User: The target is an integron gene cassette protein from Sphingomonadales. Its sequence is: MDKVSPLAAPQLREELRSYLSELAADDPRAIWQQERQEGLSSGIDEVFHFFFDDHDFDKGDVGVVFFDPQEVAAVGAVKQALDAMLKVVGDKSDDDFVVHRLWVNVTTSARAAQEVLAA

The starting design, a 74-residue minibinder, is: RLEELMSIIFDKIQEIKSIPPDEEGKREAERLKEEARELLAELKRLAGEEEDERLSRSANRSYFDFSKEIPNAN

This is the structural model for those sequences.
């Protein structure tokens, strides 16, 4: 058991896992709606802010949020799927993203990332 | 300020999770939960005053998630 190198921002890793869990869900709109009812600003806009405006989630985050480059690559795939969706859909609503035929790429990559971070 | 507070609350939650569930541990866990609730109230207040959108989003998200982790007296 090697806990010699704890992450510098484990709370950020937990925040990341929360977003991944939502993106991996069958219908994140239900989750986002419940969160909004409970007072949290939530939805597709917040997802894009988190992954593209607030954080880089790159190799520089090994030791901060990630334990190794495999985790970086897994989250990078989620970011790539989200970026592709943004280019096709544009600045639209939760519905426009989640019902789009390419949304499955986001959920698939999010589920794969969950498995990598859980390992 | 906000980042430090979030880290402190996160650490306290991990500490609470590590306490054995015997009678002495239950009392200690309740004490730590009350401390965490006070820190959460402060986090919520500071998040509402924060002008940096990145920090505000993170603090509000953390407040939401941390509140779920602490069995709520409210």
């Amino acid at each position: 058991m090697d806990k010699v190198s704890p992450l510098a921002a484990p709370q950020l890793r937990e925040e990341l896992r929360s977003y991944l869990s939502e993106l991996a869900a069958d219908d994140p709109r239900a989750i986002w709606q419940q969160e909004r009812q409970e007072g949290l600003s939530s939805g597709i806009d917040e997802v894009f802010h988190f992954f593209f405006d607030d954080h880089d989630f790159d190799k520089g985050d090994v030791g901060v949020v990630f334990f190794d480059p495999q985790e970086v690559a897994a989250v990078g795939a989620v970011k790539q799927a989200l970026d592709a969706m943004l280019k096709v859909v544009g600045d639209k609503s939760d519905d426009d993203f989640v019902v789009h035929r390419l949304w499955v790429n986001v959920t698939t990559s999010a589920r794969a990332a969950q498995e990598v971070l859980a390992a | 300020r906000l980042e430090e507070l979030m880290s402190i609350i996160f650490d306290k939650i991990q500490e609470i999770k590590s306490i054995p569930p015997d009678e002495e541990g239950k009392r200690e866990a309740e004490r730590l939960k009350e401390e965490a609730r006070e820190l959460l109230a402060e986090l919520k207040r500071l998040a509402g005053e924060e002008e940096d959108e990145r920090l505000s989003r993170s603090a509000n998200r953390s407040y939401f998630d941390f509140s779920k982790e602490i069995p709520n007296a409210n």

What is the site like?

Reply: It is mostly helical and rich in acids, including target E14, E15, E22, E35, E38 and D54, with nonpolar surface at P10, Y19 and L40. The binder meets it mainly through helix 3, with some contact from helix 1. All structures and binding outcomes here are computed, not measured.

User: What does the first round's edit, D65I, do?

Reply: Binder D65, in helix 3, only grazes target S18. Computed binding goes up, making this the running best. I65 rests against target E15 and S18, probably helping by adding nonpolar contact and removing a negative charge near an acidic surface.

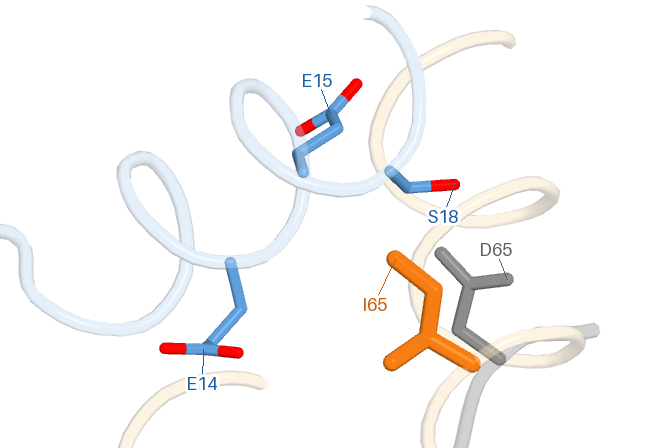
D65I beside target E14, E15 and S18, with the old side chain gray, the new one orange and target residues blue. The close-ups each come from a single predicted structure, whose polar contacts are dashed; the text counts only contacts that most of the models share.

User: And S58W, on that running best?

Reply: Binder S58, in helix 3, hydrogen-bonds to target E15. Computed binding goes down sharply, so serine stays. Tryptophan still bonds to E15 and adds contact with target L12 and H55, so the contacts alone don't explain the drop. Its bulk may be hard to accommodate.

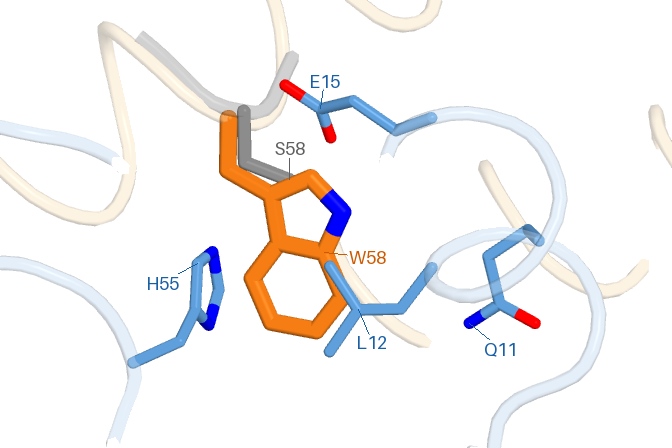
S58W with target Q11, L12, E15 and H55.

User: What about F10Y?

Reply: Binder F10, in helix 1, lies against target P10, Q11 and E14. With tyrosine, computed binding goes up, and the edit is kept. The ring touches the same residues, leaving the gain unexplained, though a hydroxyl may suit these polar surroundings.

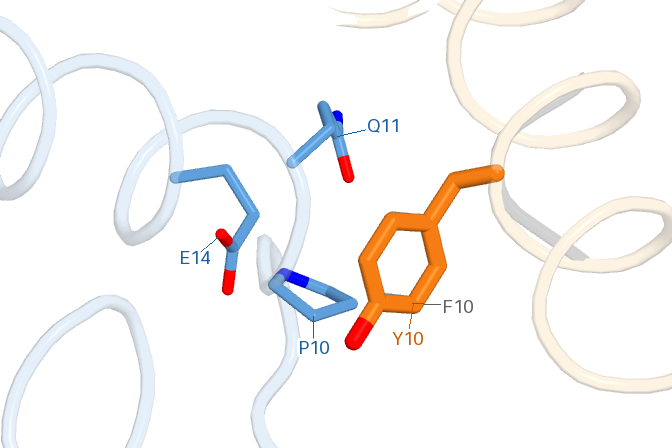
F10Y with target P10, Q11 and E14.

User: How do L2F, A41E, E50Y and S58R fare together?

Reply: Binder L2 in helix 1, A41 in helix 2 and E50 in a loop have no lasting target contact, while S58 bonds to target E15. Computed binding goes far down, and none is kept. The variant cannot be placed reliably on the target. Crowding at position 58 is plausible, but this round doesn't isolate it.

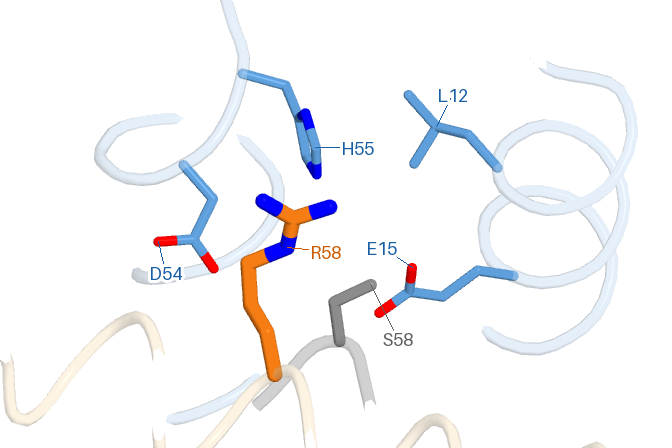
S58R with target L12, E15, D54 and H55.

User: And K26R, S58Y, F64L and K68R?

Reply: Binder K26, in helix 2, lacks a steady partner. In helix 3, S58 bonds to target E15, F64 sits against target E35, E38 and L40, and K68 forms a salt bridge with target E38. Computed binding goes down steeply, and the set is dropped. No dependable binding arrangement emerges. Enlarging residue 58 or losing the ring at 64 could matter, but their effects can't be separated.

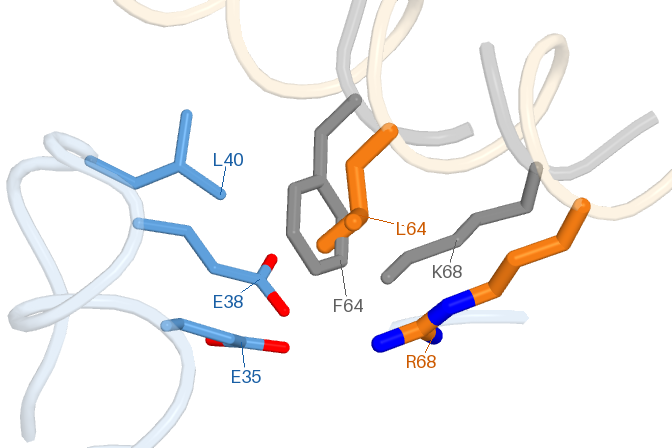
F64L and K68R with target E35, E38 and L40.

User: What happens with S62F?

Reply: Binder S62, in helix 3, brushes target E15. Computed binding goes down, so serine remains. F62 contacts target Q11, and binder R61 and F66 gain contact with target E15 and E14 respectively, but binder Y10 loses E14. The added ring may disturb neighboring packing.

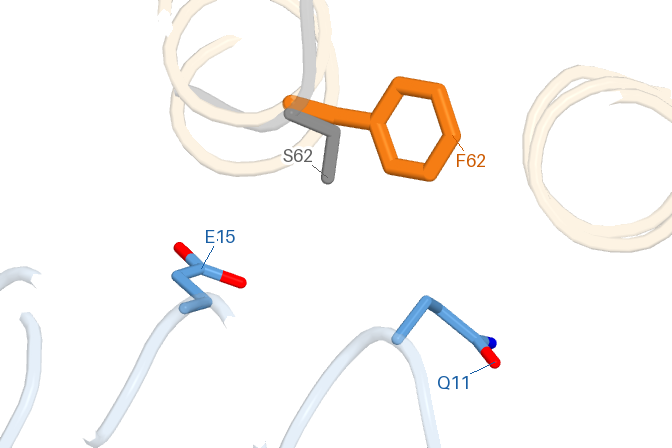
S62F with target Q11 and E15.

User: What about S7T, R61Y, S62K and I65Q?

Reply: Binder S7, in helix 1, grazes target Q11, S62 grazes target E15, and I65 lies against target E15 and S18. Binder R61, in helix 3, forms salt bridges with target E22 and E35, hydrogen-bonds to S18 and Y19, and leans on Y19 and L40. Computed binding goes down heavily, and the running best stands. The variant's placement is uncertain. Losing arginine's network is a likely contributor, though the other edits may share the blame.

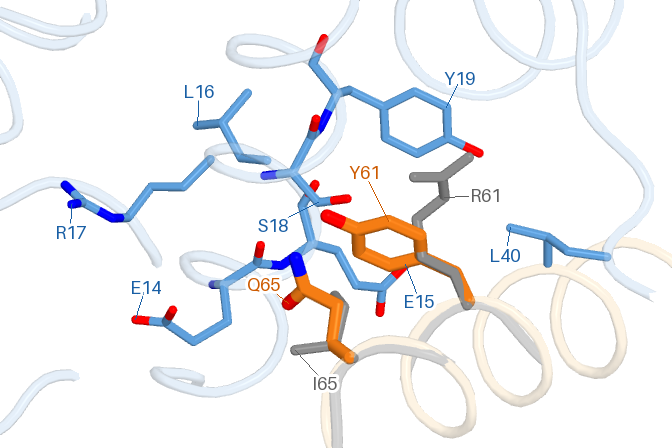
R61Y and I65Q, overlaid on the earlier design's pose, with target E15, S18, Y19 and L40 among the residues drawn.

User: And a round combining R54K, S58Y, S62Y and I65H?

Reply: All lie in helix 3. Binder R54 touches target D54, while S58, S62 and I65 meet target E15 to varying degrees, I65 also reaching target S18. Computed binding goes far down, and all are discarded. There is no trustworthy pose to inspect, but three new rings around target E15 could crowd the interface.

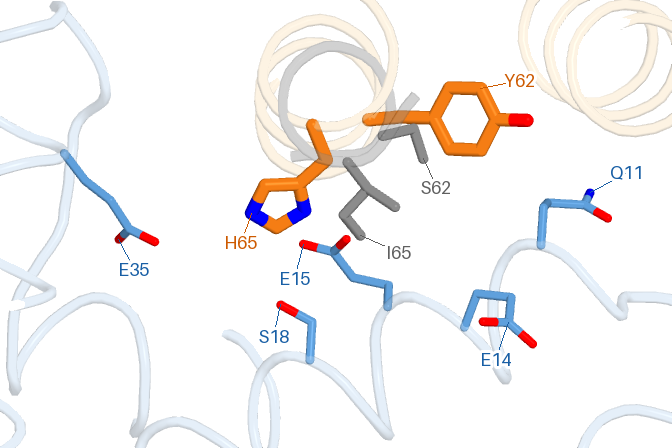
I65H and S62Y with target Q11, E14, E15, S18 and E35.

User: What does R61M do alone?

Reply: Binder R61 links target E22, E35, S18, Y19 and L40. Computed binding goes down sharply, so arginine stays. The predictions settle on no clear complex. Methionine is long and flexible but uncharged, suggesting that reach cannot replace arginine's salt bridges and hydrogen bonds.

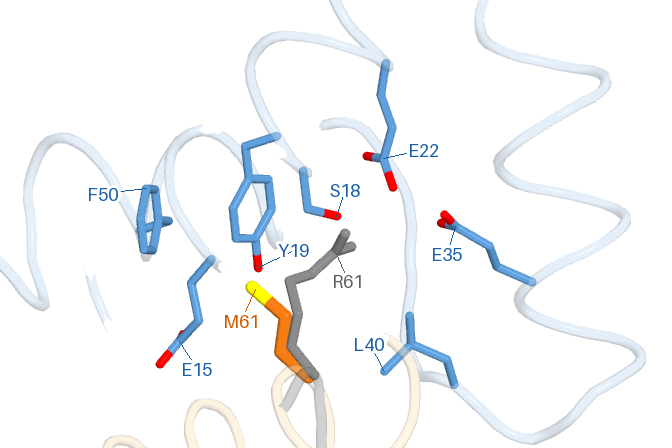
R61M, overlaid on the earlier design's pose, with target residues including S18, Y19, E22 and E35.

User: And N60P?

Reply: Binder N60, in helix 3, makes only glancing contact with target L40. Proline sends computed binding far down and is rejected. The binder has no reliable placement. Proline lacks the backbone hydrogen that helices use for bonding, so it probably distorts the helix beside binder R61.

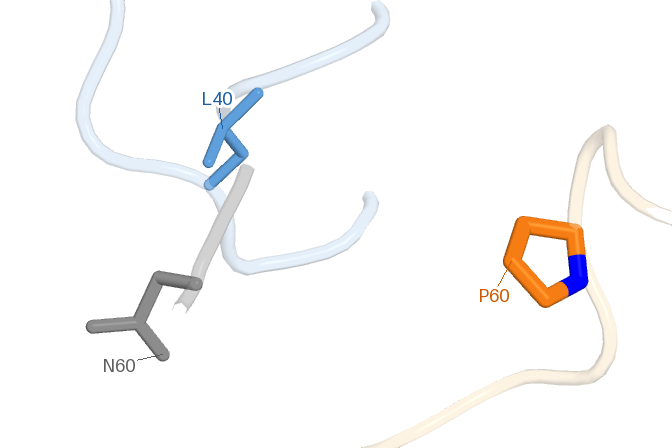
N60P, overlaid on the earlier design's pose, with target L40.

User: How about S7L, D11Y, E69A and N72Q?

Reply: In the running best, binder S7 brushes target Q11, while D11 in helix 1 and E69 and N72 in helix 3 have no persistent target contact. Computed binding goes up, and all four are carried forward. Binder L7 now covers target P10 and Q11, Y11 meets target P10, and R61 gains contact with target E15. Binder A69 and Q72 remain unengaged. Better packing around the target's proline and the removal of two negative charges may both help, but no edit is isolated.

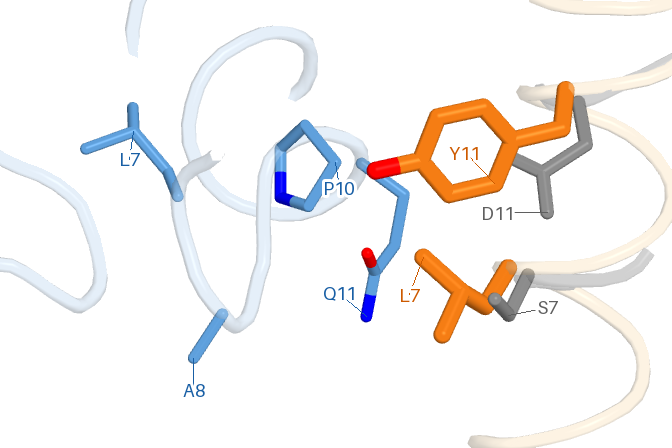
S7L and D11Y with target L7, A8, P10 and Q11.

User: What comes of R57K?

Reply: Binder R57, in helix 3, lies against target H49 and forms a salt bridge with target D54. Computed binding goes down a long way, so arginine is retained. Lysine pairs with target E46 instead. Despite some new contacts elsewhere, binder R61 loses its bond to target S18 and its contact with L40, and binder K68 loses its bridge to target E38. Arginine's reach and flat tip may keep the helix aligned in a way that charge alone cannot.

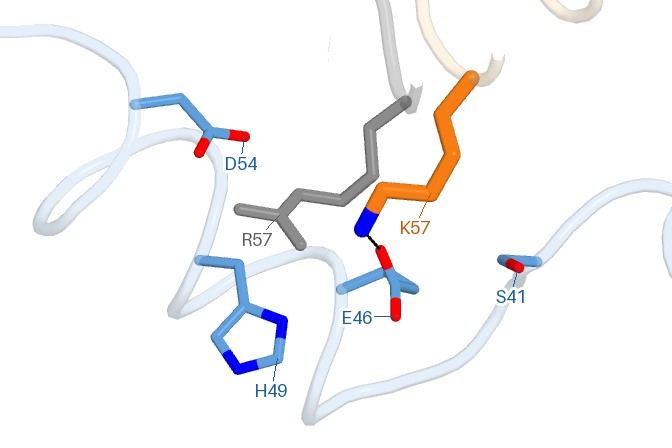
R57K with target S41, E46, H49 and D54.

User: And E49Q?

Reply: Binder E49, in helix 2, has no regular target partner. Computed binding is essentially unchanged, and the edit isn't adopted. Glutamine is similarly unengaged, which probably explains this, although binder R61 loses contact with target E15.

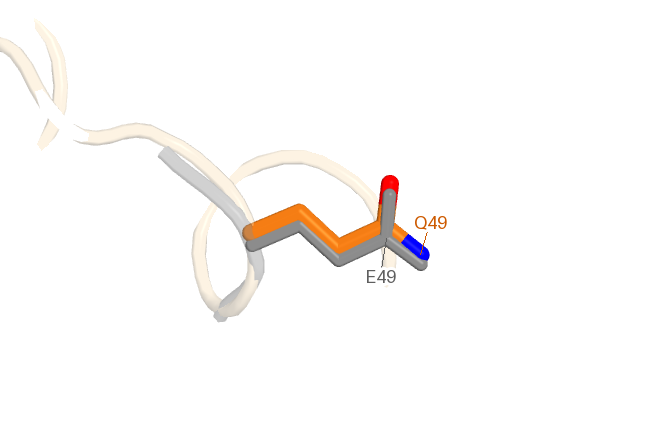
E49Q, with no target residue near enough to draw.

User: What about E34A?

Reply: Binder E34, also in helix 2, makes no sustained target contact. Computed binding stays about level, and the running best is unchanged. Alanine finds no partner either, so this position seems to matter little to the interface.

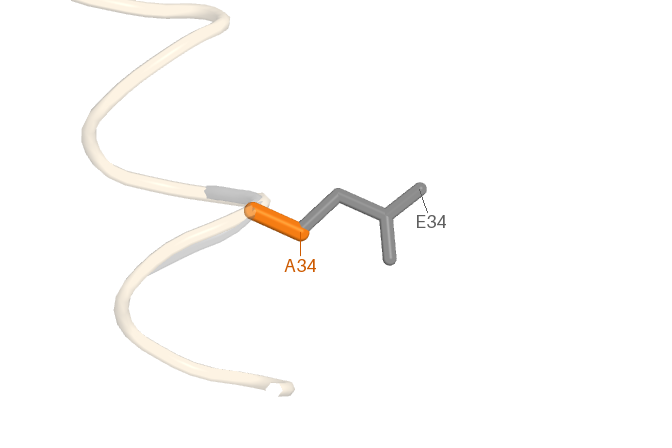
E34A, with no target residue close enough to show.

User: What if S18G, E34A, S58W and P71A come together?

Reply: Binder S18 in helix 1, E34 in helix 2 and P71 in helix 3 have no stable target contacts, while S58 bonds to target E15. Computed binding goes down greatly, and none is kept. W58 again bonds to target E15 and touches L12 and H55, while binder Y11 loses target P10. S58W is the likeliest cause, given its earlier result alone, though glycine could also loosen helix 1.

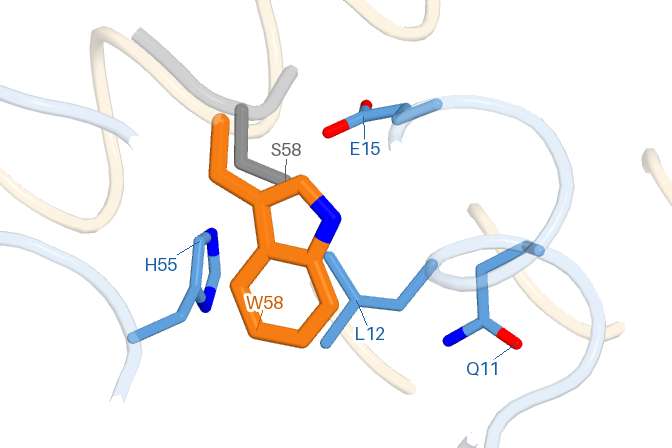
S58W with target Q11, L12, E15 and H55.

User: How does L7Y fare?

Reply: Binder L7 rests on target P10 and Q11. Computed binding hardly moves, so leucine stays. Tyrosine keeps P10, while binder M6 picks up target Q11, perhaps making it an even trade.

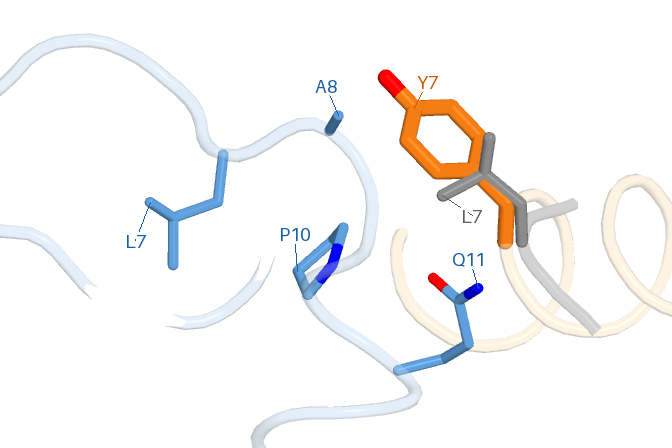
Binder edit L7Y with target L7, A8, P10 and Q11.

User: And R61F?

Reply: Binder R61 lies against target E15, Y19 and L40, with polar bonds to S18, Y19, E22 and E35. Computed binding goes down markedly, a large loss, and the edit is dropped. Phenylalanine touches target E15, S18, Y19 and L40, and binder S62 gains a hydrogen bond to target E15. Packing survives, so the loss probably comes from arginine's missing salt bridges and hydrogen bonds.

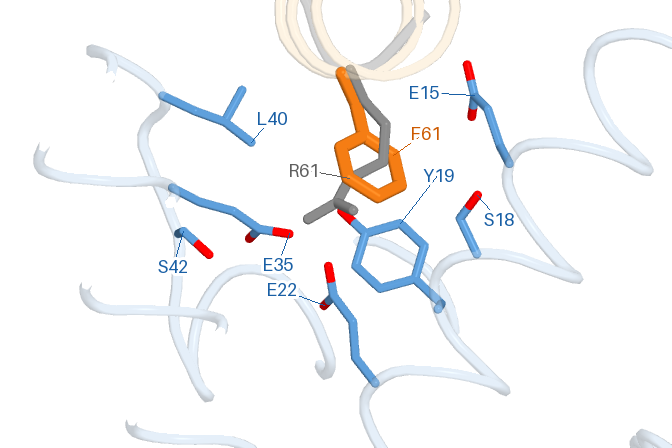
R61F with target E15, S18, Y19, E22, E35, L40 and S42.

User: What does F66P do?

Reply: Binder F66, in helix 3, only skims target Q11. Computed binding goes down steeply, and phenylalanine remains. No convincing complex is predicted. As at position 60, proline probably disrupts the helix, here beside binder F64 and I65.

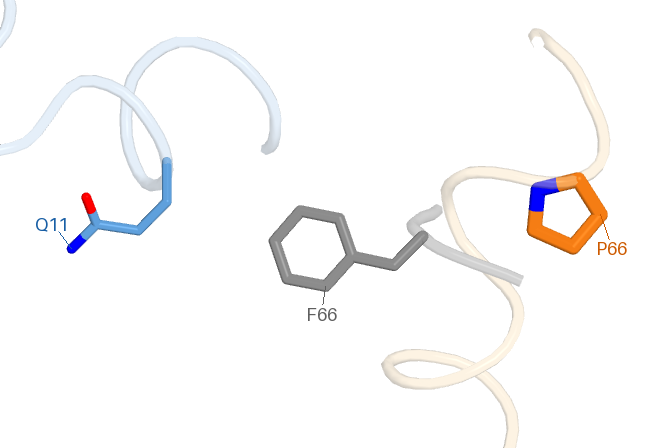
F66P, overlaid on the earlier design's pose, with target Q11.

User: Which design is best overall?

Reply: The one carrying S7L, F10Y, D11Y, D65I, E69A and N72Q. Its computed binding is far above the start's, and its interface is predicted with confidence. Its sequence is: RLEELMLIIYYKIQEIKSIPPDEEGKREAERLKEEARELLAELKRLAGEEEDERLSRSANRSYFIFSKAIPQAN

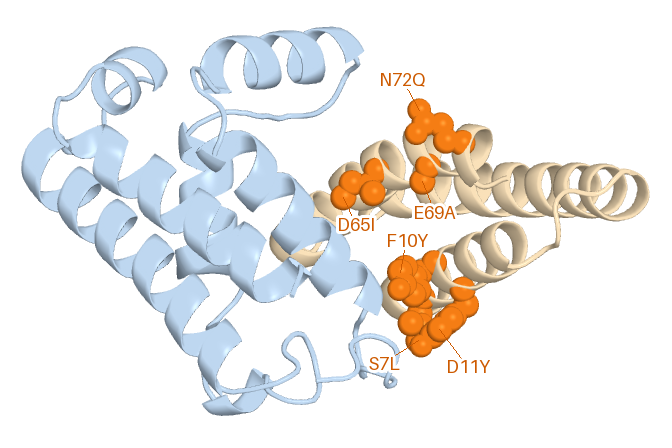
The whole final complex, with the target pale blue, the binder pale orange and side chains that differ from the start as orange spheres.

User: So what does this target want from a binder?

Reply: The predictions favor an intact helix 3 presenting two arginines. Binder R61 bridges target E22 and E35 and bonds to S18 and Y19, while binder R57 engages target H49 and D54. Nearby, they favor small serines at binder 58 and 62, and isoleucine over aspartate at 65. Binder R54 against target D54, F64 against target E35, E38 and L40, and K68 paired with E38 complete this face, though none is edited alone.

On helix 1, they favor tyrosine at 10 and leucine or tyrosine at 7, around target P10. Tyrosine at 11 joins that patch, with support only from a combined round.

They argue against nonpolar replacements at binder 61, lysine at 57, bulky side chains at 58 or 62, and proline at 60 or 66, even though those two side chains scarcely meet the target.